Mutating a nanobody against a bacterial LITAF domain-containing protein

The target was a bacterial LITAF domain-containing protein: MGPQTLFFNRNSFLPFLMMNEIQAAEKLQQFAVDKELPFRETALFGVKCPYCGKSDRIRTLEHPEELKDRFTAEEMKRYSALWMTVAPCGEFLGICKFCLNIIKLLENRRRAEAL

The starting nanobody, numbered sequentially like the target, was: QVQLVESGGGLVQAGGSLRLSCAVSGRTLSIYLVGWFRQAPGKEREFVATINWIYGTTLYADSVKGRFTISRDTAKNMVFLQMNSLKIEDTALYYCAVTVKNIGLLQVHPEFYDYWGQGTQVTVSS

A model of the two together, with the target as the first chain:
């Protein structure tokens, strides 16, 4: 049991790891809307939003690694932490451009699922 | 079972400020989101801002971003809309609305809101 273990409390230094999935998803939604994400303009044709039911409104959000030179280091740290909380298994995420909900994308982005 | 009363509307000159209030009451307050919407004559009701009651996360329409601030006081069951740098096109009847359903995220369309106030008129003159 080393001195490093005694000096650090994981709960005290990692506040985003304590955040529930809903709060993280709302903050991710807020970040995406504020930064006008996604930068890509193509919708996923034939994919229906699980919240509002509209087709052809979902766009894939850029993964944090795709954006590393677009924002400040602090902004990218925040985006990455939120992404990892919402999509801990490496899921693709999308946003509905009508209702602005964040959506899990499955089957190589062919199917949308509510969070 | 949830009742909403807006106040604070009035006549204000362009460039001025106004603060709207929404008093939220009801026997069981299972509030998830509180939003502000507005409707100008001859136009559809449009989204202005929303806030998550528990977490305080906010979202704004592009037309008001940077000028309007939504806030809440959970101890008093109040929601506020601070409106700065008002423009003639902000003239509208302003409604507060709540949703009591946990549908996950911040919602910008009126159909997701369950209870509505009567509205308070805001008129911006030149």
């Amino acid at each position: 049991m080393g001195p490093q273990t005694l000096f650090f409390n994981r709960n005290s230094f990692l506040p985003f790891l304590m955040m529930n999935e809903i709060q993280a998803a709302e903050k991710l939604q807020q970040f995406a809307v504020d930064k006008e994400l996604p930068f890509r303009e193509t919708a996923l044709f034939g994919v229906k939003c699980p919240y509002c039911g509209k087709s052809d409104r979902i766009r894939t959000l850029e993964h944090p690694e795709e954006l590393k030179d677009r924002f400040t280091a602090e902004e990218m740290k925040r985006y990455s932490a939120l992404w990892m909380t919402v999509a801990p298994c490496g899921e693709f995420l999308g946003i509905c451009k009508f209702c602005l909900n964040i959506i899990k994308l499955l089957e190589n982005r062919r199917r949308a699922e509510a969070l | 079972q949830v009742q909403l009363v807006e106040s604070g509307g009035g006549l204000v000159q362009a460039g001025g400020s106004l603060r709207l209030s929404c008093a939220v009451s009801g026997r069981t307050l299972s509030i998830y989101l509180v939003g502000w919407f507005r409707q100008a004559p001859g136009k559809e009701r449009e989204f202005v801002a929303t806030i998550n009651w528990i977490y305080g996360t906010t979202l704004y329409a592009d037309s008001v971003k940077g000028r309007f601030t939504i806030s809440r006081d959970t101890a008093k069951n109040m929601v506020f809309l601070q409106m700065n740098s008002l423009k003639i096109e902000d003239t509208a009847l302003y409604y507060c609305a709540v949703t009591v359903k946990n549908i996950g995220l911040l919602q910008v369309h009126p159909e997701f809101y369950d209870y509505w106030g009567q509205g308070t008129q805001v008129t911006v003159s030149s």

All structures and effects described here were computed by modelling the complex, and none was measured.

The first trial, Leu106Val in the nanobody's CDR3 loop, gave a large predicted loss. Leu106 had rested against the target's helical residues Glu26 and Gln29, and its backbone had formed a hydrogen bond with Gln29. With valine, the binder could not be placed reliably on the target. Valine is also hydrophobic, but it is shorter and branches closer to the backbone, so the site may have depended on leucine's particular shape.

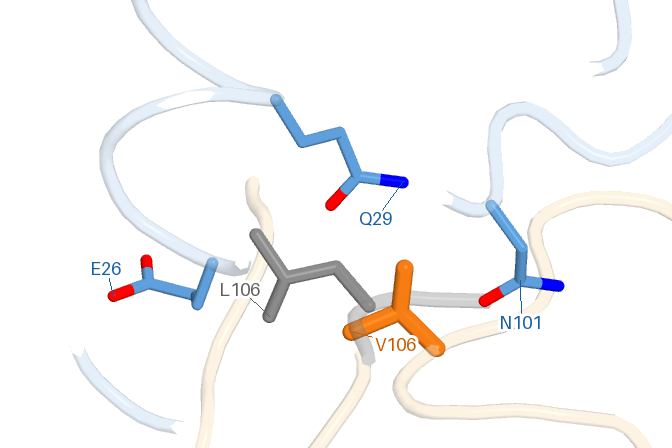
Leu106Val beside target Glu26, Gln29 and Asn101, with the old side chain in gray, the new one in orange and target residues in blue. Each close-up shows one of several predicted models, with close polar atoms joined by dashes; the discussion ignores those that don't recur across predictions.

Thr58Glu, in CDR2, left predicted binding about the same. Thr58 had hydrogen-bonded to the target's Gln30 through both backbone and side chain, whereas glutamate kept only the backbone bond. The threonine hydroxyl therefore seemed to contribute little. The starting sequence remained the working design.

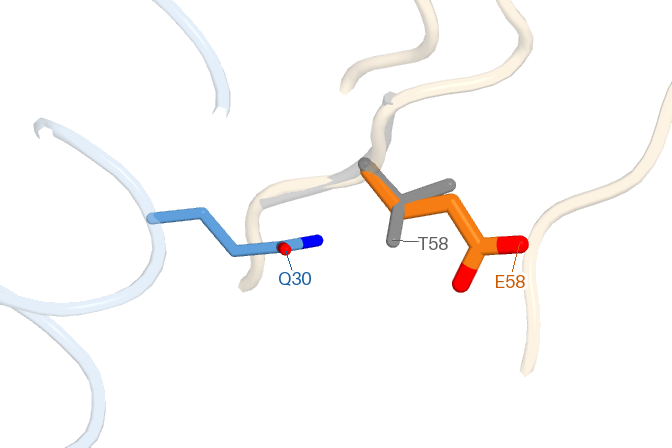
Thr58Glu beside target Gln30.

With Val108Tyr, in CDR3, the design ranked much worse. Valine had made a nonpolar contact with Leu100 on a target strand, and the tyrosine variant had no dependable binding arrangement. A large aromatic ring may not have fitted the space that valine occupied.

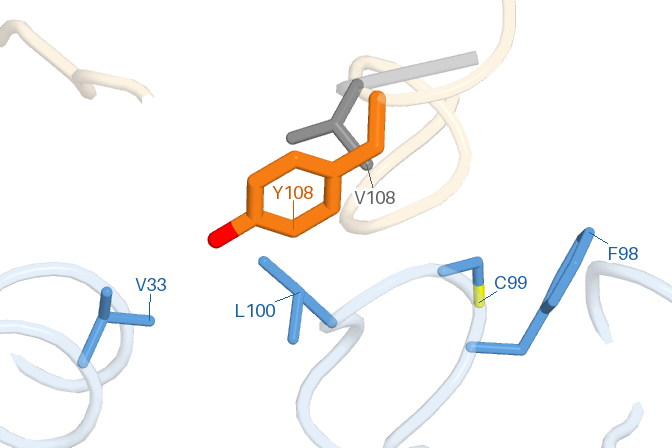
Val108Tyr laid onto the earlier design's pose, with target Val33, Phe98, Cys99 and Leu100.

The CDR3 mutation Phe112Met was essentially neutral in the predictions. Phenylalanine had only grazed the target's Tyr51, Cys52 and Cys99, and methionine still brushed Tyr51 and Cys52. Exchanging one hydrophobic side chain for another probably mattered little where contact was so light. The mutation was not kept.

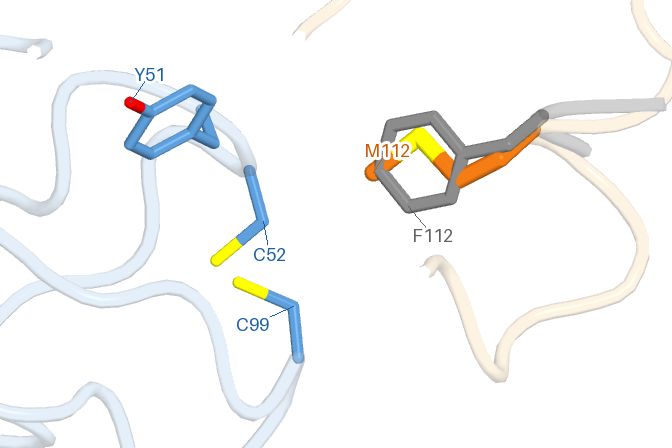
Phe112Met near target Tyr51, Cys52 and Cys99.

Leu105Ile, also in CDR3, weakened predicted binding. Leu105 had nestled among the target's Ala25, Glu26, Gln29, Asn101, Ile102 and Leu115, bridging helix and strand. Isoleucine retained these contacts except the one with Leu115, and the neighboring binder residue Leu106 stopped packing against Gln29. Because the two amino acids are isomers, the loss pointed to shape: moving the branch toward the backbone apparently cost reach and disturbed the adjacent residue.

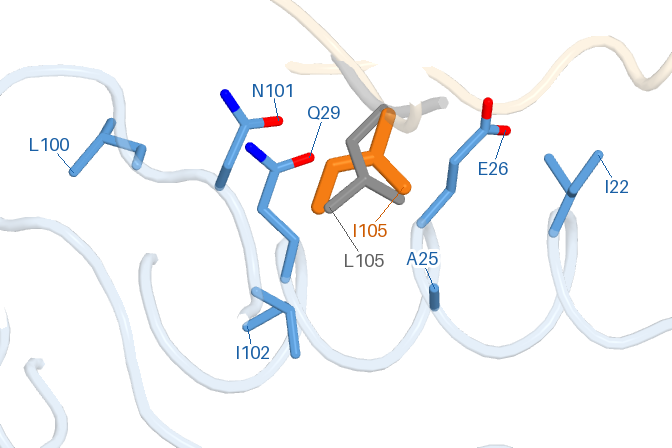
Leu105Ile among target Ile22, Ala25, Glu26, Gln29, Leu100, Asn101 and Ile102.

Asn102Pro made no appreciable difference to the ranking. This CDR3 asparagine had made only glancing contact with the target's Ile22, and proline had no persistent contact with the target. There was apparently little to lose here, and the modelled loop tolerated proline's restricted backbone. The working design was unchanged.

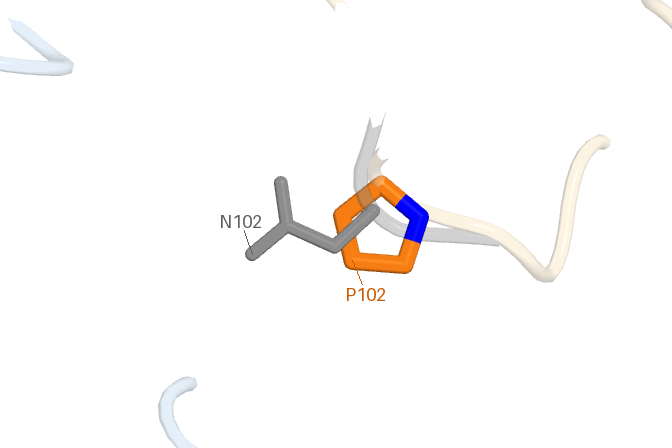
Asn102Pro with the old binder laid onto the new pose and no target residue close enough to be drawn.

Leu106Ile produced a large predicted loss. Leucine's fit against the target's Glu26 and Gln29 gave way to a complex too uncertain to interpret. Isoleucine restored the volume that valine had lacked, so size and hydrophobicity alone did not seem to satisfy this position.

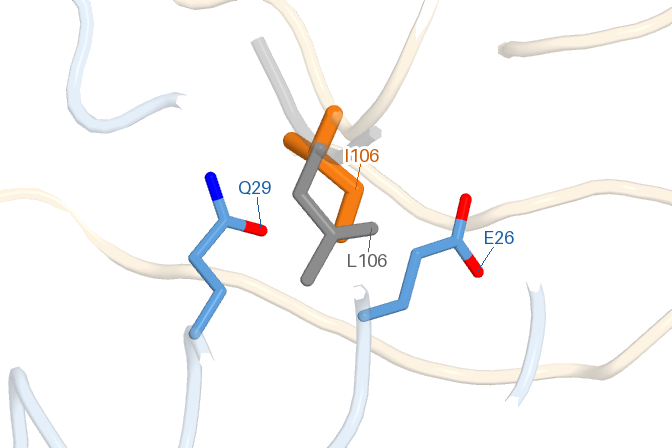
Leu106Ile beside target Glu26 and Gln29.

Predicted binding was also much weaker with Leu106Phe. No trustworthy arrangement emerged to replace leucine's contacts with the target's Glu26 and Gln29. Phenylalanine, like leucine, is unbranched at the beta carbon, the first carbon of the side chain. Branching there could therefore not explain every loss at this position, and the broad, flat ring may have been a poor match in its own way.

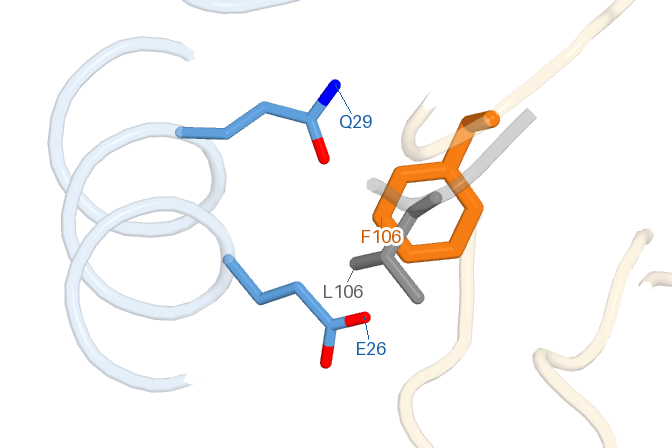
Leu106Phe beside target Glu26 and Gln29.

Val108Ile ranked far below the working design. Valine had sat against the target's Leu100, but with isoleucine the binder's position became uncertain. Isoleucine keeps valine's branching and adds just one methylene group, which suggested that there was very little room to spare.

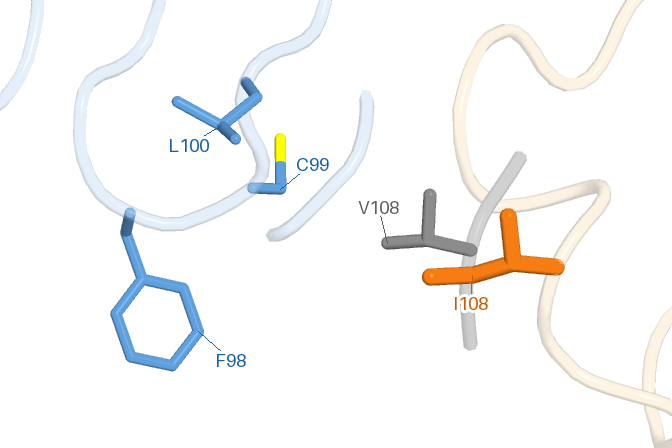
Val108Ile near target Phe98, Cys99 and Leu100.

Asn102Arg brought a predicted gain. Where asparagine had only skimmed the target's Ile22, arginine lay against it. Although arginine ends in a charged group, its long hydrocarbon stem can cover a nonpolar side chain while the tip stays in water. No salt bridge appeared, so added packing was the likelier explanation. The Arg102 variant became the working design.

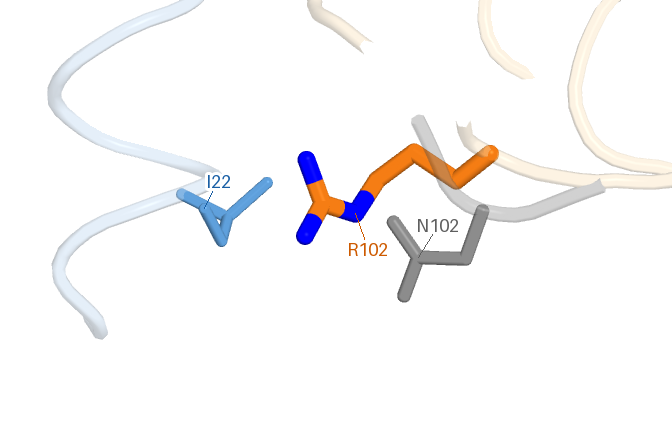
Asn102Arg beside target Ile22.

Leu106Phe, now combined with Arg102, ranked much worse than the new working design. This time the complex could be interpreted, and phenylalanine preserved leucine's contacts with the target's Glu26 and Gln29, including the backbone hydrogen bond. The losses lay elsewhere: binder Thr57 no longer packed against Glu26, and binder Leu105 lost touch with Leu115. The ring may have kept its own partners at the expense of the surrounding fit, which showed why a mutation had to be judged across the whole interface.

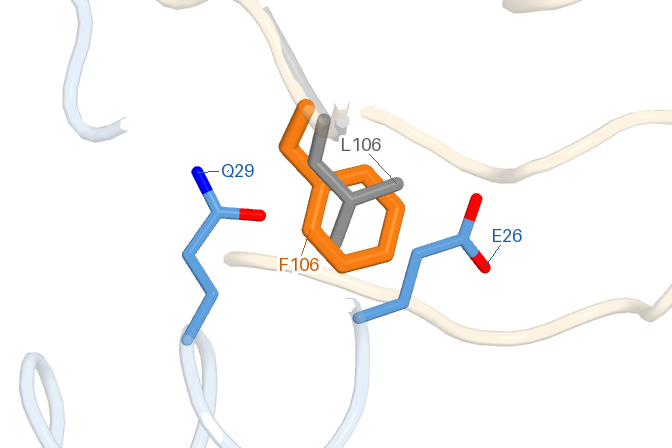
Leu106Phe in the Arg102 design, beside target Glu26 and Gln29.

The CDR2 mutation Tyr55Val led to a predicted loss. Tyrosine had leaned against the target's Gln23 and formed a hydrogen bond with Asn20, in the loop preceding the helix. Valine kept the Gln23 contact but lacked both the length and the polar group to bond with Asn20. That missing bond was a plausible cause, although the smaller side chain also offered less surface for packing.

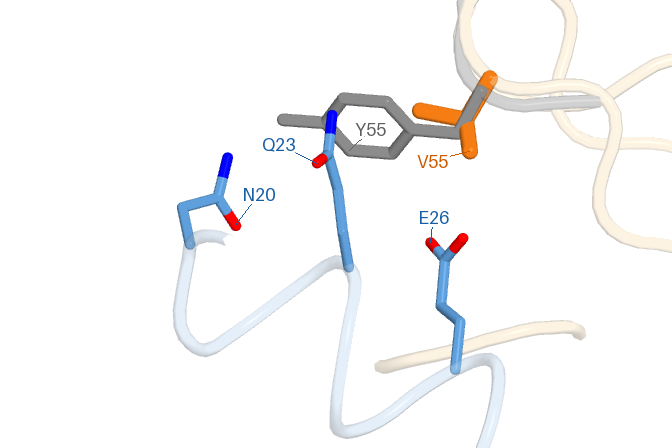
Tyr55Val near target Asn20, Gln23 and Glu26.

When Leu106Ile was added to the working design, predicted binding became much weaker. As before, leucine's contacts with the target's Glu26 and Gln29 were replaced by an unresolved binding arrangement. Arg102 evidently did not make up for the altered shape at position 106.

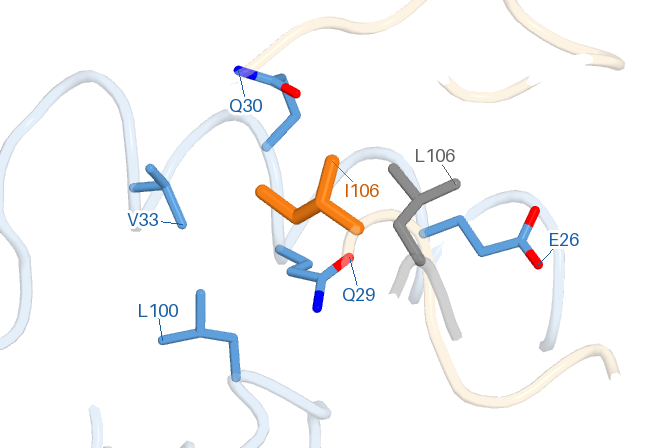
Leu106Ile in the Arg102 design, near target Glu26, Gln29, Gln30, Val33 and Leu100.

A large predicted loss followed Val108Met. Valine's contact with the target's Leu100 had no clear counterpart, because the variant could not be positioned with any certainty. Methionine is unbranched and flexible, yet it fared poorly just as tyrosine and isoleucine had. All were larger than valine, which made limited space the simplest inference.

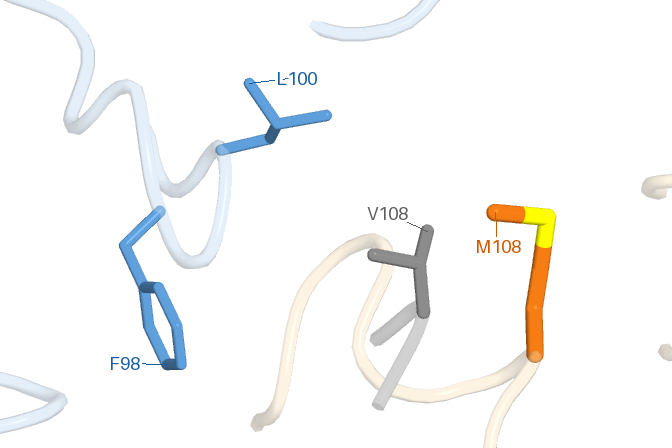
Val108Met near target Phe98 and Leu100.

His109Arg, in CDR3, strengthened predicted binding. Histidine had rested against the target's Phe98 and hydrogen-bonded to its backbone. Arginine gave up that bond but lay along both Phe98 and Cys99. Other binder residues also engaged more closely: Val108 reached Cys99, Phe112 settled against Tyr51, and Gln107 regained a hydrogen bond with Asn101 that had been present in the starting design. The longer, more flexible side chain may have let this stretch of CDR3 seat better, outweighing the lost bond. The working design now carried both Arg102 and Arg109.

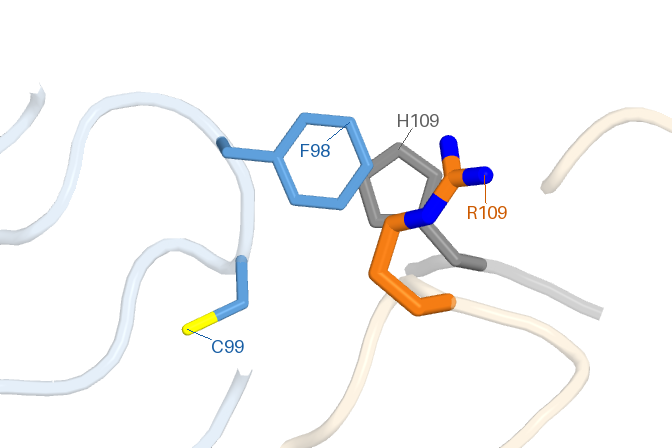
His109Arg beside target Phe98 and Cys99.

With Thr57Leu, in CDR2, the design ranked far worse. Threonine had formed a hydrogen bond with the target's Glu26 while fitting against Glu26 and Lys27, and the leucine variant yielded no reliable complex. Leucine removed the hydroxyl and placed a larger hydrophobic group beside charged residues. Either change could have been responsible, and this trial did not separate them.

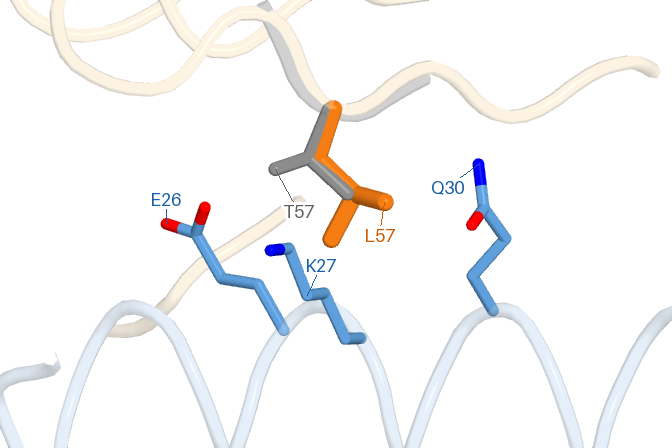
Thr57Leu laid onto the earlier design's pose, with target Glu26, Lys27 and Gln30.

Leu106Thr gave a predicted loss. Threonine kept the backbone hydrogen bond with the target's Gln29, added a side-chain bond to it, and lay against Gln29, Gln30 and Val33, but it gave up leucine's contact with Glu26. The binder shifted on the target. Its Tyr55 gained a backbone hydrogen bond with Gln23, while Arg102 gained one with Asn101 and came against Tyr51. In exchange, binder Tyr32 lost its bond to Glu26, Thr58 lost its side-chain bond to Gln30, and Leu59 left Val33. The new interactions apparently did not repay the loss of the original fit, and leucine was retained.

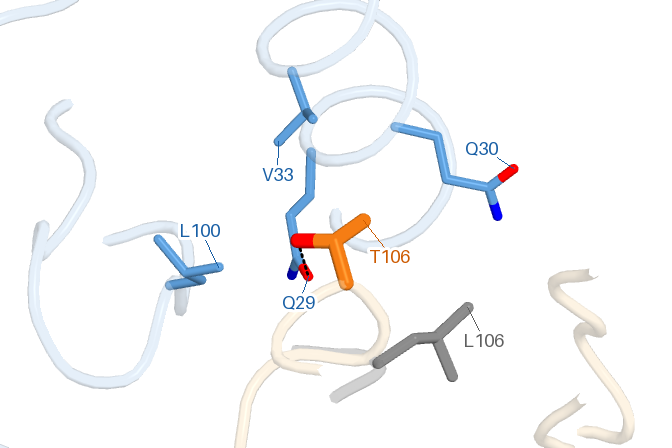
Leu106Thr with the old binder laid onto the new pose, near target Gln29, Gln30, Val33 and Leu100.

The best design overall thus carried Asn102Arg and His109Arg. It ranked far better than the starting nanobody, and its interface was predicted with confidence.

Its sequence was: QVQLVESGGGLVQAGGSLRLSCAVSGRTLSIYLVGWFRQAPGKEREFVATINWIYGTTLYADSVKGRFTISRDTAKNMVFLQMNSLKIEDTALYYCAVTVKRIGLLQVRPEFYDYWGQGTQVTVSS

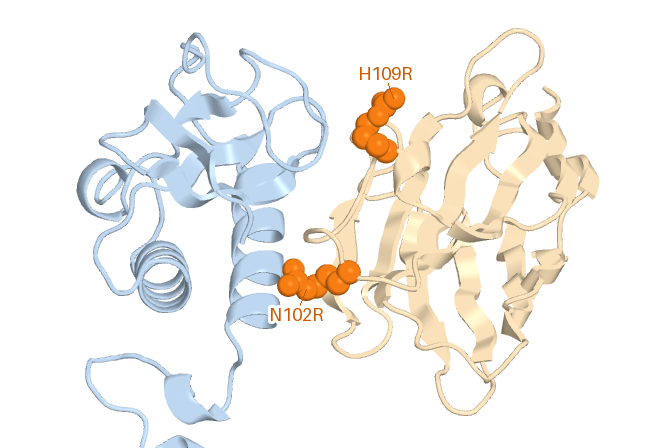
The whole final complex, with the target in pale blue, the binder in pale orange and the side chains of Arg102 and Arg109 as orange spheres.

Taken together, the predictions favored a binder that fitted closely against both the target helix around Glu26 and the neighboring stretch from Phe98 to Ile102. The core called for precisely shaped hydrophobic side chains in the binder: leucine at 105 between helix and strand, leucine at 106 against Glu26 and Gln29, and a compact valine at 108 against Leu100. Even conservative replacements were disfavored here, as was every larger residue tried at 108.

Along the helix, the predictions favored keeping the binder's polar partners. Tyr32, Asn52 and Thr57 formed hydrogen bonds with the target's Glu26, Tyr55 bonded to Asn20, and framework Lys65 formed a salt bridge with Asp34. Of these, only Thr57 and Tyr55 were varied, and both were preferred to the purely hydrophobic residues tried in their place. Binder positions 58 and 112 each tolerated a substitution without benefit.

The predicted gains came from the flanks of the CDR3 core, where long arginine side chains at 102 and 109 lay against the target's Ile22 and against Phe98 and Cys99. The modelled preference was to extend packing at these positions, while avoiding changes that reshaped the core, removed hydroxyl partners of Glu26 or Asn20, or gained new contacts by shifting the binder away from its established ones.